# Changing a nanobody against a polymerase beta nucleotidyltransferase domain

The target is a polymerase beta nucleotidyltransferase domain-containing protein from Lachnospiraceae.

Target sequence: MRTMQLSELQLPERFAKKLRQDMTYLLSYKDIEIKQIILFGSCARGDCKVTSDLDILLITKESIQRQIRGDIASELEEELDQVRTDVVFYSEPIFEQSDSLFIKQVRKDGIIIYNQEGDGGEYHATK

Starting nanobody: QVQLQESGGGLVQPGGSLRLSCAASGRTSSVVGTSWFRQAPGKEREFVAVAVFLRDFIFYADSVQGRFTVSRDDAKNTVYLQMNSLKPEDTAVYYCAIYIMTPGKGLKEYWGQGTQVTVSA

A model of the two together, with the target as the first chain:
Amino acid sequence: MRTMQLSELQLPERFAKKLRQDMTYLLSYKDIEIKQIILFGSCARGDCKVTSDLDILLITKESIQRQIRGDIASELEEELDQVRTDVVFYSEPIFEQSDSLFIKQVRKDGIIIYNQEGDGGEYHATK
Amino acid sequence: QVQLQESGGGLVQPGGSLRLSCAASGRTSSVVGTSWFRQAPGKEREFVAVAVFLRDFIFYADSVQGRFTVSRDDAKNTVYLQMNSLKPEDTAVYYCAIYIMTPGKGLKEYWGQGTQVTVSA
Repeated sequence: MRTMQLSELQLPERFAKKLRQDMTYLLSYKDIEIKQIILFGSCARGDCKVTSDLDILLITKESIQRQIRGDIASELEEELDQVRTDVVFYSEPIFEQSDSLFIKQVRKDGIIIYNQEGDGGEYHATK
Repeated sequence: QVQLQESGGGLVQPGGSLRLSCAASGRTSSVVGTSWFRQAPGKEREFVAVAVFLRDFIFYADSVQGRFTVSRDDAKNTVYLQMNSLKPEDTAVYYCAIYIMTPGKGLKEYWGQGTQVTVSA
């Protein structure tokens, strides 16, 4: 699975703008430990169409509470320039163990846009 | 309400430097992030930089990487864009946004009115 900086994704600007807002929201969320954020679906394949949604997989250290998942999903579904973001939640252990058709496809076509172990992959976080 | 005060723009020669400031005033909790955009006459608005301070996660447009730096002063609820090695292509109105996380209401985005930067010989 590839790792790419947001600037490398070559998304149409309205999708890039929405994704930057989503990343800002997610990475500002204080009480969850995010391990990875993975872009998948048509925009990860380079095939964003006018009607496409952004699709992300949020991988956390442990399962997060249903209310928190609901809050995050609702925030990401809010449109910016007619772009919405669908989010799928996995804990790291469940993601690593899963052999579902969905996860196999994500491992094949997904793009890691944030990885805690690389301190964001795009910028070294030292603080 | 949160209001933004932008400053630091102006006219500078190629190779020069400017520091833009974007200060939040009014009732605010801590600024959790910032974005910077620019728009030259007759062009679409262009992404410059975004920073998320909680995880110290910052990235820049390729056109400014290595020349521009985002920072903040938490005590003043102020974010900065340091612009070095300026080129005529950097001439634009620069817009800052700040992000504030409000419990129960999510991420709120507040925009400045823009600051002119002109780079010319």

The site centers on a target helix carrying Arg20, Met23, Thr24, Tyr25, Leu27 and Ser28, and the loop that follows it. The nanobody approaches mainly through its CDR2 and CDR3 loops. Numbering is sequential along each chain.

Every structure here is modelled, and every binding effect is predicted from those models rather than measured. Each round changes binder residues in the reference, the best design so far.

## Round 1: arginine 55 to leucine, phenylalanine 59 to tyrosine, leucine 107 to glutamine

In CDR2, Arg55 hydrogen-bonds to the target backbone at Leu27, Tyr29 and Ile32, while Phe59 touches target Leu6. Leu107, in CDR3, lies against target Thr24 and Tyr25.

This variant is dropped, with far worse predicted binding. No reliable pose emerges. Leucine cannot make arginine's hydrogen bonds, a plausible cost, though the three changes cannot be separated.

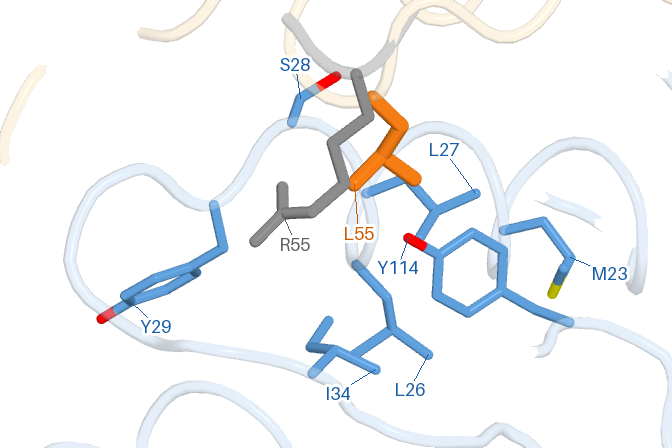
Arginine 55 to leucine, overlaid on the reference pose near target Leu27 and Tyr29, with the old side chain gray, the new orange and target residues blue. The close-ups each come from a single predicted structure, whose polar contacts are dashed; the text goes by what most predictions agree on, which may be fewer bonds.

## Round 2: valine 52 to tyrosine, phenylalanine 57 to tyrosine, phenylalanine 59 to serine

All three sit in CDR2. Val52 meets target Thr24, Leu27 and Ser28; Phe57 meets Met23, Leu27, Tyr114 and Gly120; Phe59 meets Leu6.

With these changes, predicted affinity slips. The pose is uncertain, but crowding at 52 or lost hydrophobic surface at 59 could contribute.

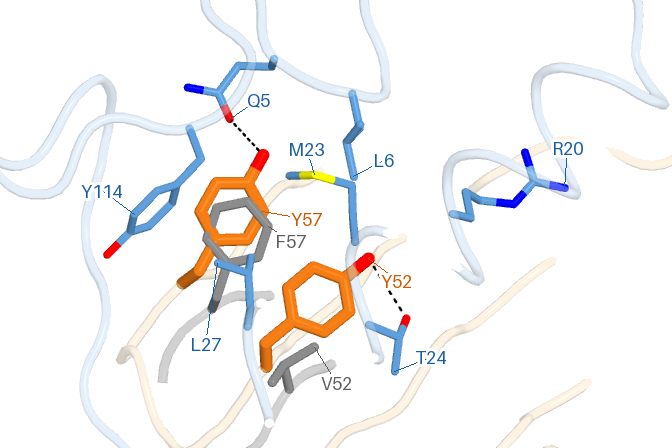
Phenylalanine 57 to tyrosine and valine 52 to tyrosine, near target Met23, Thr24 and Leu27.

## Round 3: phenylalanine 59 to tyrosine, methionine 101 to leucine

Phe59 rests on target Leu6, and CDR3's Met101 on target Tyr25 and Ser28.

The variant is expected to bind about as well as the reference, which stays. Both replacements keep those contacts, and Tyr59 adds target Gln5 and a hydrogen bond to the Ile113 backbone. Tyr59 therefore seems an unlikely culprit in round 1.

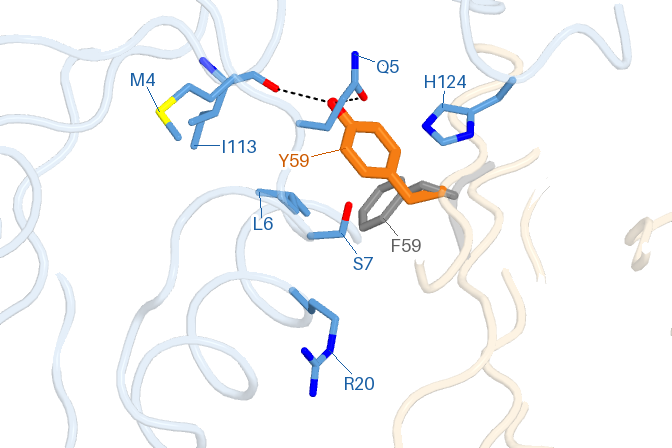
Phenylalanine 59 to tyrosine, near target Gln5, Leu6 and Ile113.

## Round 4: valine 52 to tryptophan, arginine 55 to phenylalanine, isoleucine 58 to valine

Val52 sits against the target helix, Arg55 bonds to the backbone at its end, and Ile58 touches target Tyr123.

Predicted binding deteriorates sharply, and no dependable pose forms. Bulk at 52 and the loss of Arg55's hydrogen bonds are both suspects.

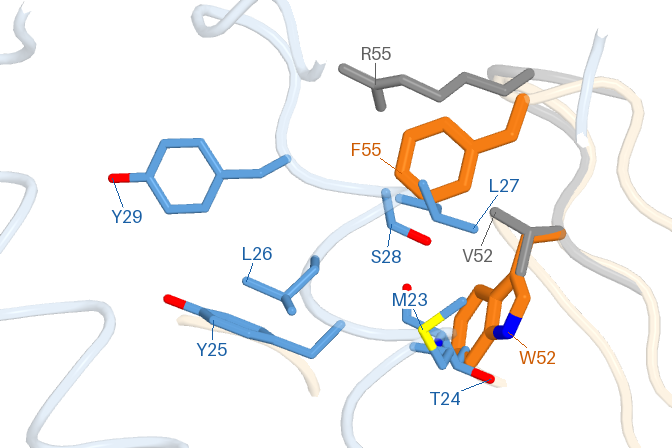
Arginine 55 to phenylalanine and valine 52 to tryptophan, overlaid on the reference pose near target Thr24, Leu27 and Ser28.

## Round 5: tyrosine 99 to glycine, glycine 106 to arginine

In CDR3, Tyr99 touches target Thr24, while Gly106 only grazes target Tyr25 and Glu75.

This variant is a keeper, predicted to bind far better, and becomes the reference. Gly99 makes no lasting contact, but Arg106 forms salt bridges with target Glu75 and Glu78 and hydrogen-bonds to Ser74. Binder Lys105 gains a backbone hydrogen bond to target Tyr25 and contacts with Tyr29 and Asp71. Positive charge plausibly suits this acidic patch, though removing Tyr99 may also let the loop settle.

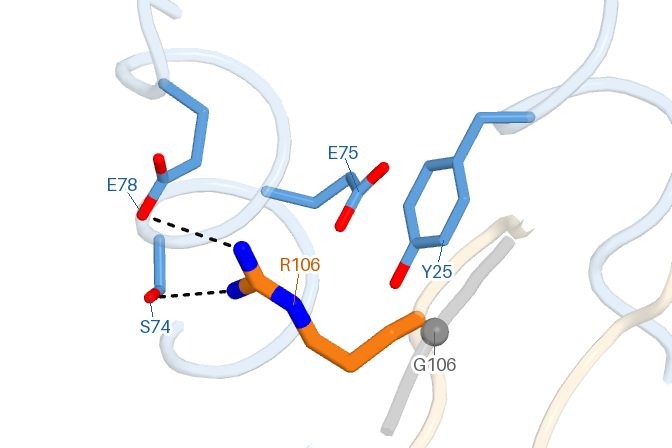
Glycine 106 to arginine, near target Ser74, Glu75 and Glu78.

## Round 6: phenylalanine 57 to alanine, isoleucine 58 to threonine

Phe57 now covers target Leu6, Met23, Leu27 and Tyr114; Ile58 brushes Tyr123 and His124.

With both changes, predicted affinity is preserved, and the reference stands. The smaller residues hardly reach the target, but binder Phe59 picks up Met23 and Leu27, perhaps compensating.

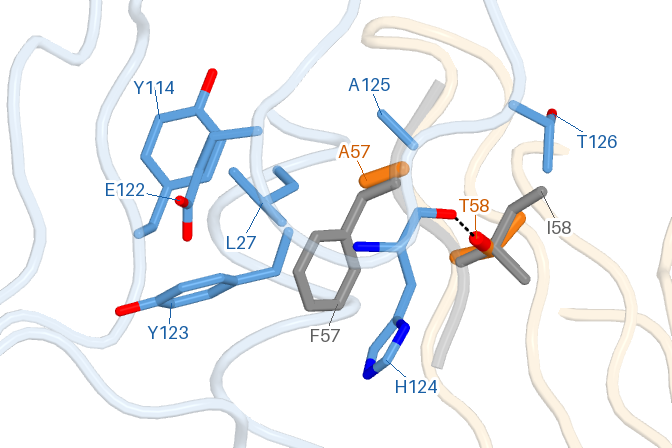
Phenylalanine 57 to alanine and isoleucine 58 to threonine, near target Leu27, Tyr114 and His124.

## Round 7: leucine 54 to phenylalanine

Leu54, in CDR2, lies against target Ser28 and Lys30.

The variant is expected to bind far less tightly than the reference. Phe54 keeps both partners, but the pose shifts: binder Lys105 leaves target Asp71, and binder Arg45 approaches the similarly charged target Lys17. The ring probably fits poorly here.

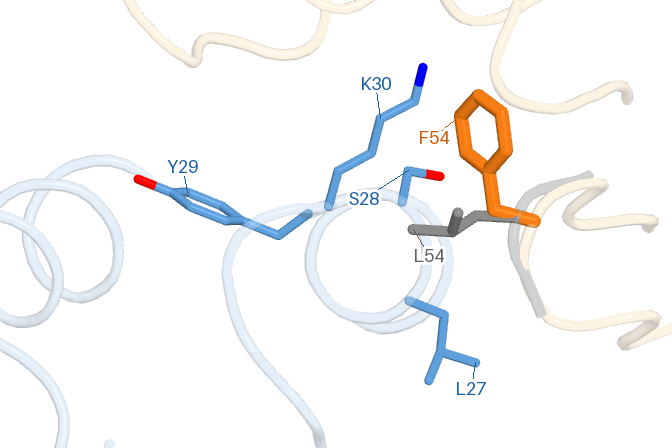
Leucine 54 to phenylalanine, near target Ser28 and Lys30.

## Round 8: arginine 55 to proline, phenylalanine 59 to leucine

Besides its hydrogen bonds, Arg55 contacts target Leu27 and Ile34. Phe59 touches Leu6, Ser7 and Arg20.

The takeaway is that predicted binding deteriorates. Leu59 keeps Leu6 and Arg20, but Pro55 makes none of the hydrogen bonds, and neighboring Leu54 loses its contacts. Arg55 may anchor this loop, although it is never changed alone.

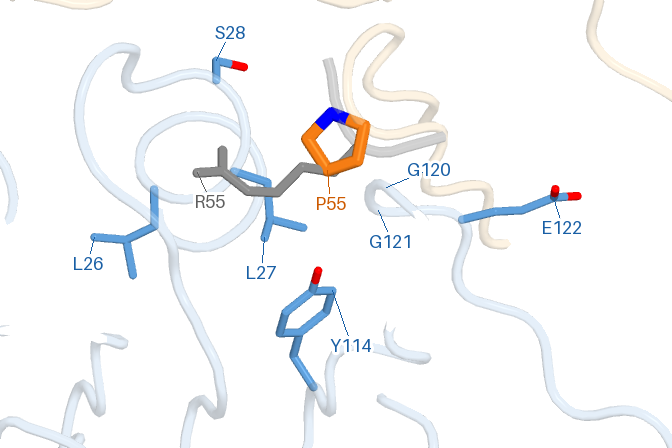
Arginine 55 to proline, near target Leu27 and Tyr114.

## Round 9: phenylalanine 57 to glutamate

Phe57 occupies the largely hydrophobic target patch around Leu27.

The prediction is no gain, no loss, so the reference stays. Glu57 still touches target Leu27 and Tyr114, despite approaching the negative Asp119. Binder Phe59 again reaches Leu27, which may explain the tolerance.

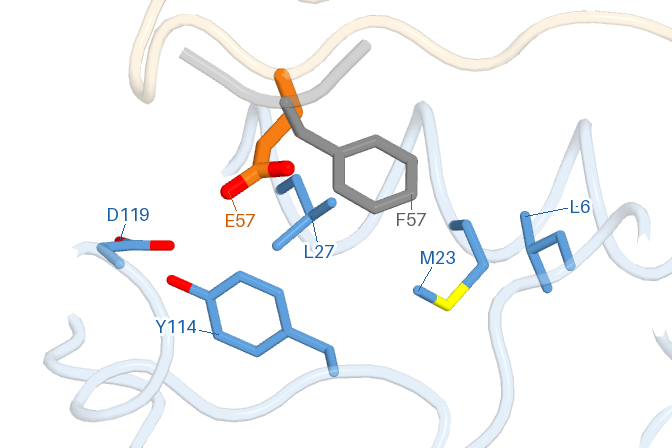
Phenylalanine 57 to glutamate, near target Leu27, Tyr114 and Asp119.

## Round 10: leucine 54 to methionine

Leu54's target partners remain Ser28 and Lys30.

With methionine here, predicted affinity slips. Both contacts survive, yet binder Lys105 again loses target Asp71. Leucine's compact, branched shape may seat the binder better than either a longer chain or a ring.

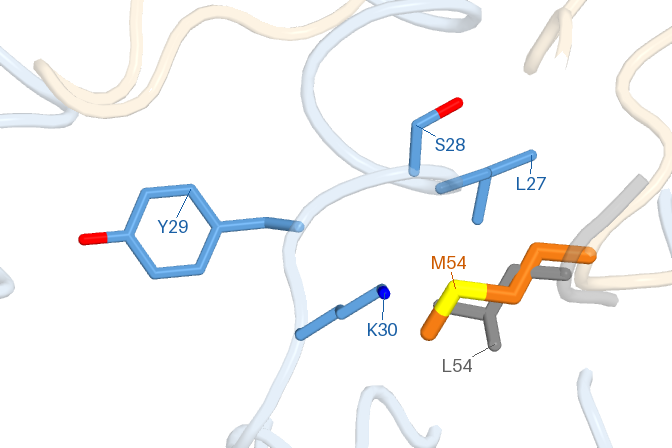
Leucine 54 to methionine, near target Ser28 and Lys30.

## Round 11: valine 52 to isoleucine

Val52 nestles against target Thr24, Leu27 and Ser28.

The variant is expected to bind as well as the reference, and is not adopted. Ile52 touches the same residues, suggesting room for one extra carbon.

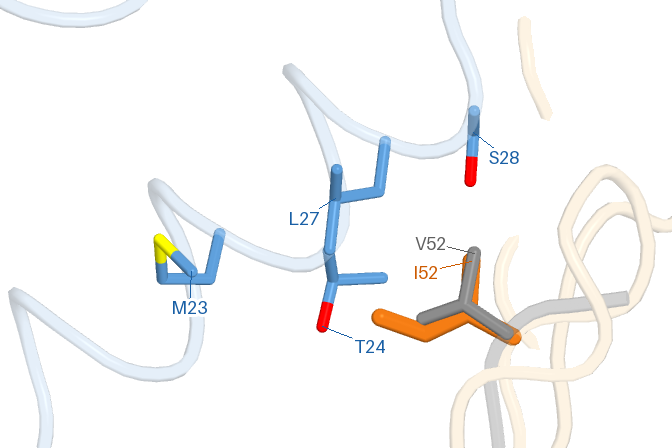
Valine 52 to isoleucine, near target Thr24, Leu27 and Ser28.

## Round 12: aspartate 56 to asparagine

Asp56, in CDR2, has no persistent target contact in the reference.

Predicted binding holds steady, and the reference is unchanged. The neutral Asn56 touches target Tyr123, apparently with little effect.

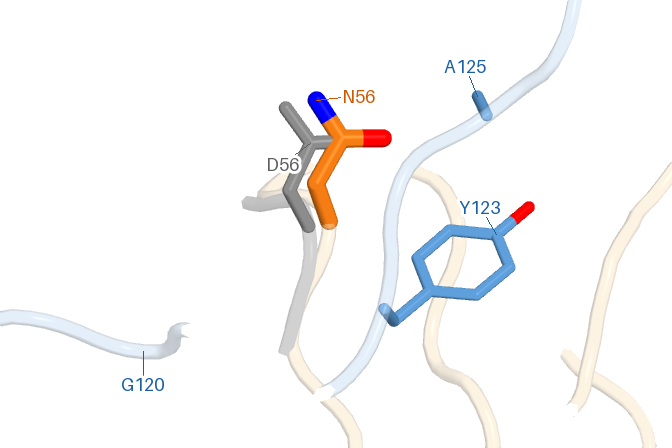
Aspartate 56 to asparagine, near target Tyr123 and Ala125.

## Round 13: phenylalanine 53 to tyrosine, leucine 54 to phenylalanine, lysine 105 to serine

Phe53 makes no regular target contact. Leu54 meets target Ser28 and Lys30, and Lys105 meets Tyr25, Tyr29 and Asp71.

This variant is dropped, with worse predicted binding. Tyr53 stays clear, Phe54 trades Ser28 for Tyr29, and Ser105 keeps the backbone bond to Tyr25 but loses Asp71. Given round 7, Phe54 could account for the decline.

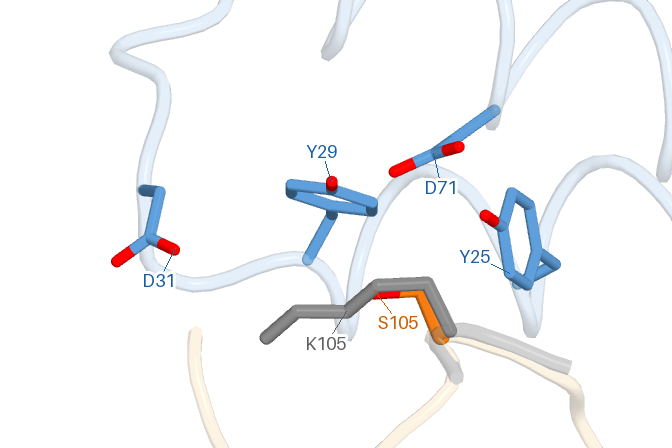
Lysine 105 to serine, near target Tyr25, Tyr29 and Asp71.

## Round 14: glycine 33 to alanine

Gly33, in CDR1, has no stable contact with the target.

With alanine here, predicted affinity climbs, making this the reference. Ala33 only skims target Thr24, too little to explain much. Its methyl group may fill a small gap or stiffen the loop.

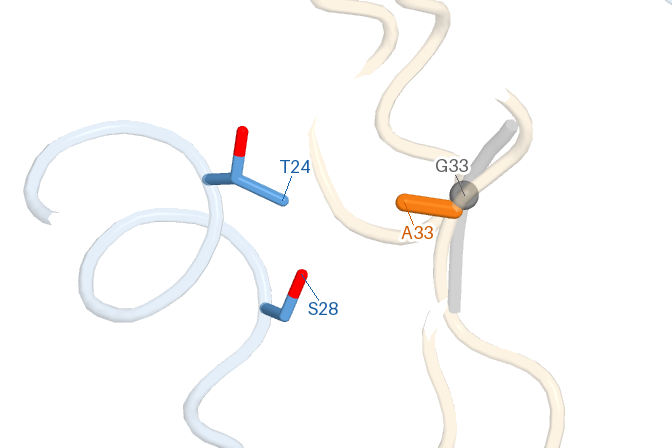
Glycine 33 to alanine, near target Thr24 and Ser28.

## Round 15: threonine 102 to serine

Thr102, in CDR3, makes no sustained target contact.

The variant is expected to bind less tightly than the reference. Ser102 makes none either, so contacts offer no explanation; threonine's branch may help shape the loop.

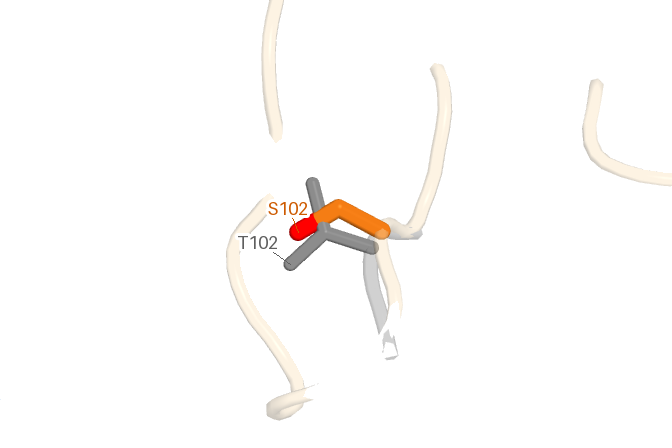
Threonine 102 to serine, with no target residue close enough to draw.

## Round 16: isoleucine 58 to threonine, glycine 104 to arginine, glutamate 109 to glutamine

Ile58 brushes target Glu122, Tyr123 and His124. CDR3's Gly104 and Glu109 do not engage the target.

Predicted binding holds steady, and the reference stays. Thr58 grazes Glu122, while Arg104 and Gln109 find no partner. Extra positive charge seems to offer little without an acid to meet.

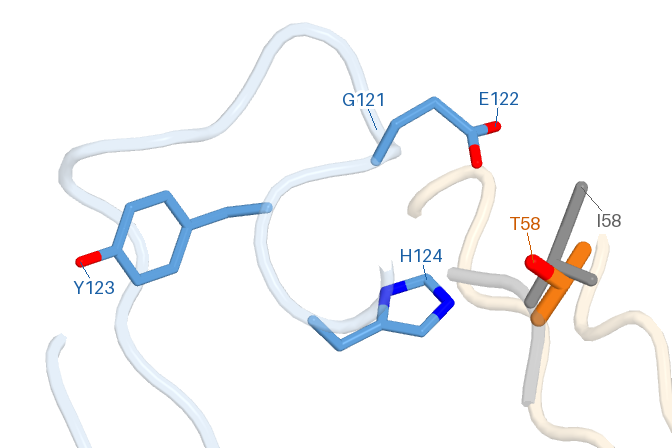
Isoleucine 58 to threonine, near target Glu122, Tyr123 and His124.

## Round 17: valine 52 to isoleucine, aspartate 56 to asparagine, phenylalanine 57 to valine

Val52 lies on the target helix, Asp56 now touches target Tyr123, and Phe57 touches Leu27 and Tyr114.

This variant is a keeper, predicted to bind better, and becomes the reference. Ile52 contacts Thr24 and Leu27, Asn56 hydrogen-bonds to Tyr123, and Val57 retains Leu27. Binder Phe59 trades target Ser7 and Arg20 for Met23 and Leu27. Ile52 and Asn56 were each neutral on an earlier reference and Val57 is untested alone, so the gain may reflect joint repacking.

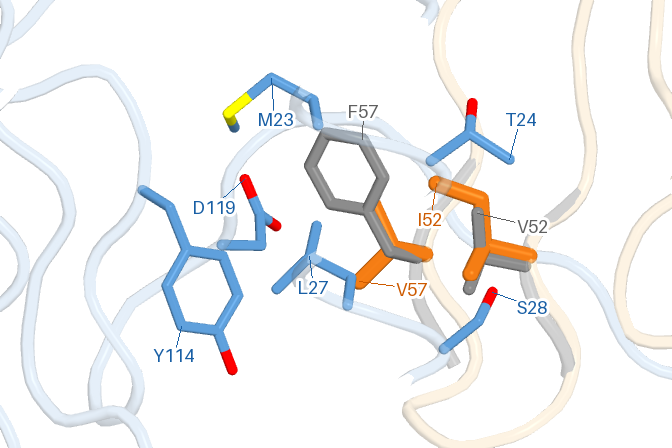
Phenylalanine 57 to valine and valine 52 to isoleucine, near target Met23, Thr24 and Leu27.

## What the target wants

The round 17 design is the overall best, predicted to bind far better than the start, with a confidently modelled interface. It carries Ala33, Ile52, Asn56, Val57, Gly99 and Arg106.

Final nanobody: QVQLQESGGGLVQPGGSLRLSCAASGRTSSVVATSWFRQAPGKEREFVAVAIFLRNVIFYADSVQGRFTVSRDDAKNTVYLQMNSLKPEDTAVYYCAIGIMTPGKRLKEYWGQGTQVTVSA

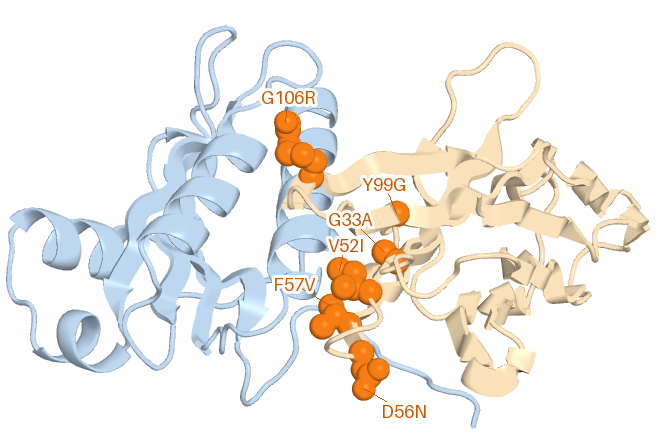
The final complex, with the target pale blue, the binder pale orange and side chains that differ from the start as orange spheres.

The predictions favor hydrophobic cover along the target helix: valine or isoleucine at binder position 52, leucine at 54, a ring at 59, methionine or leucine at 101, and leucine at 107. Binder Arg55 supplies hydrogen bonds to the target backbone where that helix ends.

In CDR3, they favor Arg106, introduced with Gly99, facing target Glu75 and Glu78, and Lys105 reaching Asp71. Ala33 and Thr102 are preferred despite little or no direct contact. Positions 57 and 58 are forgiving, and Asn56 can bond to target Tyr123.

The predictions argue against phenylalanine or methionine at 54 and serine at 102. Less certainly, since these changes always came with others, they also argue against aromatic bulk at 52 and against replacing Arg55 with a nonpolar residue.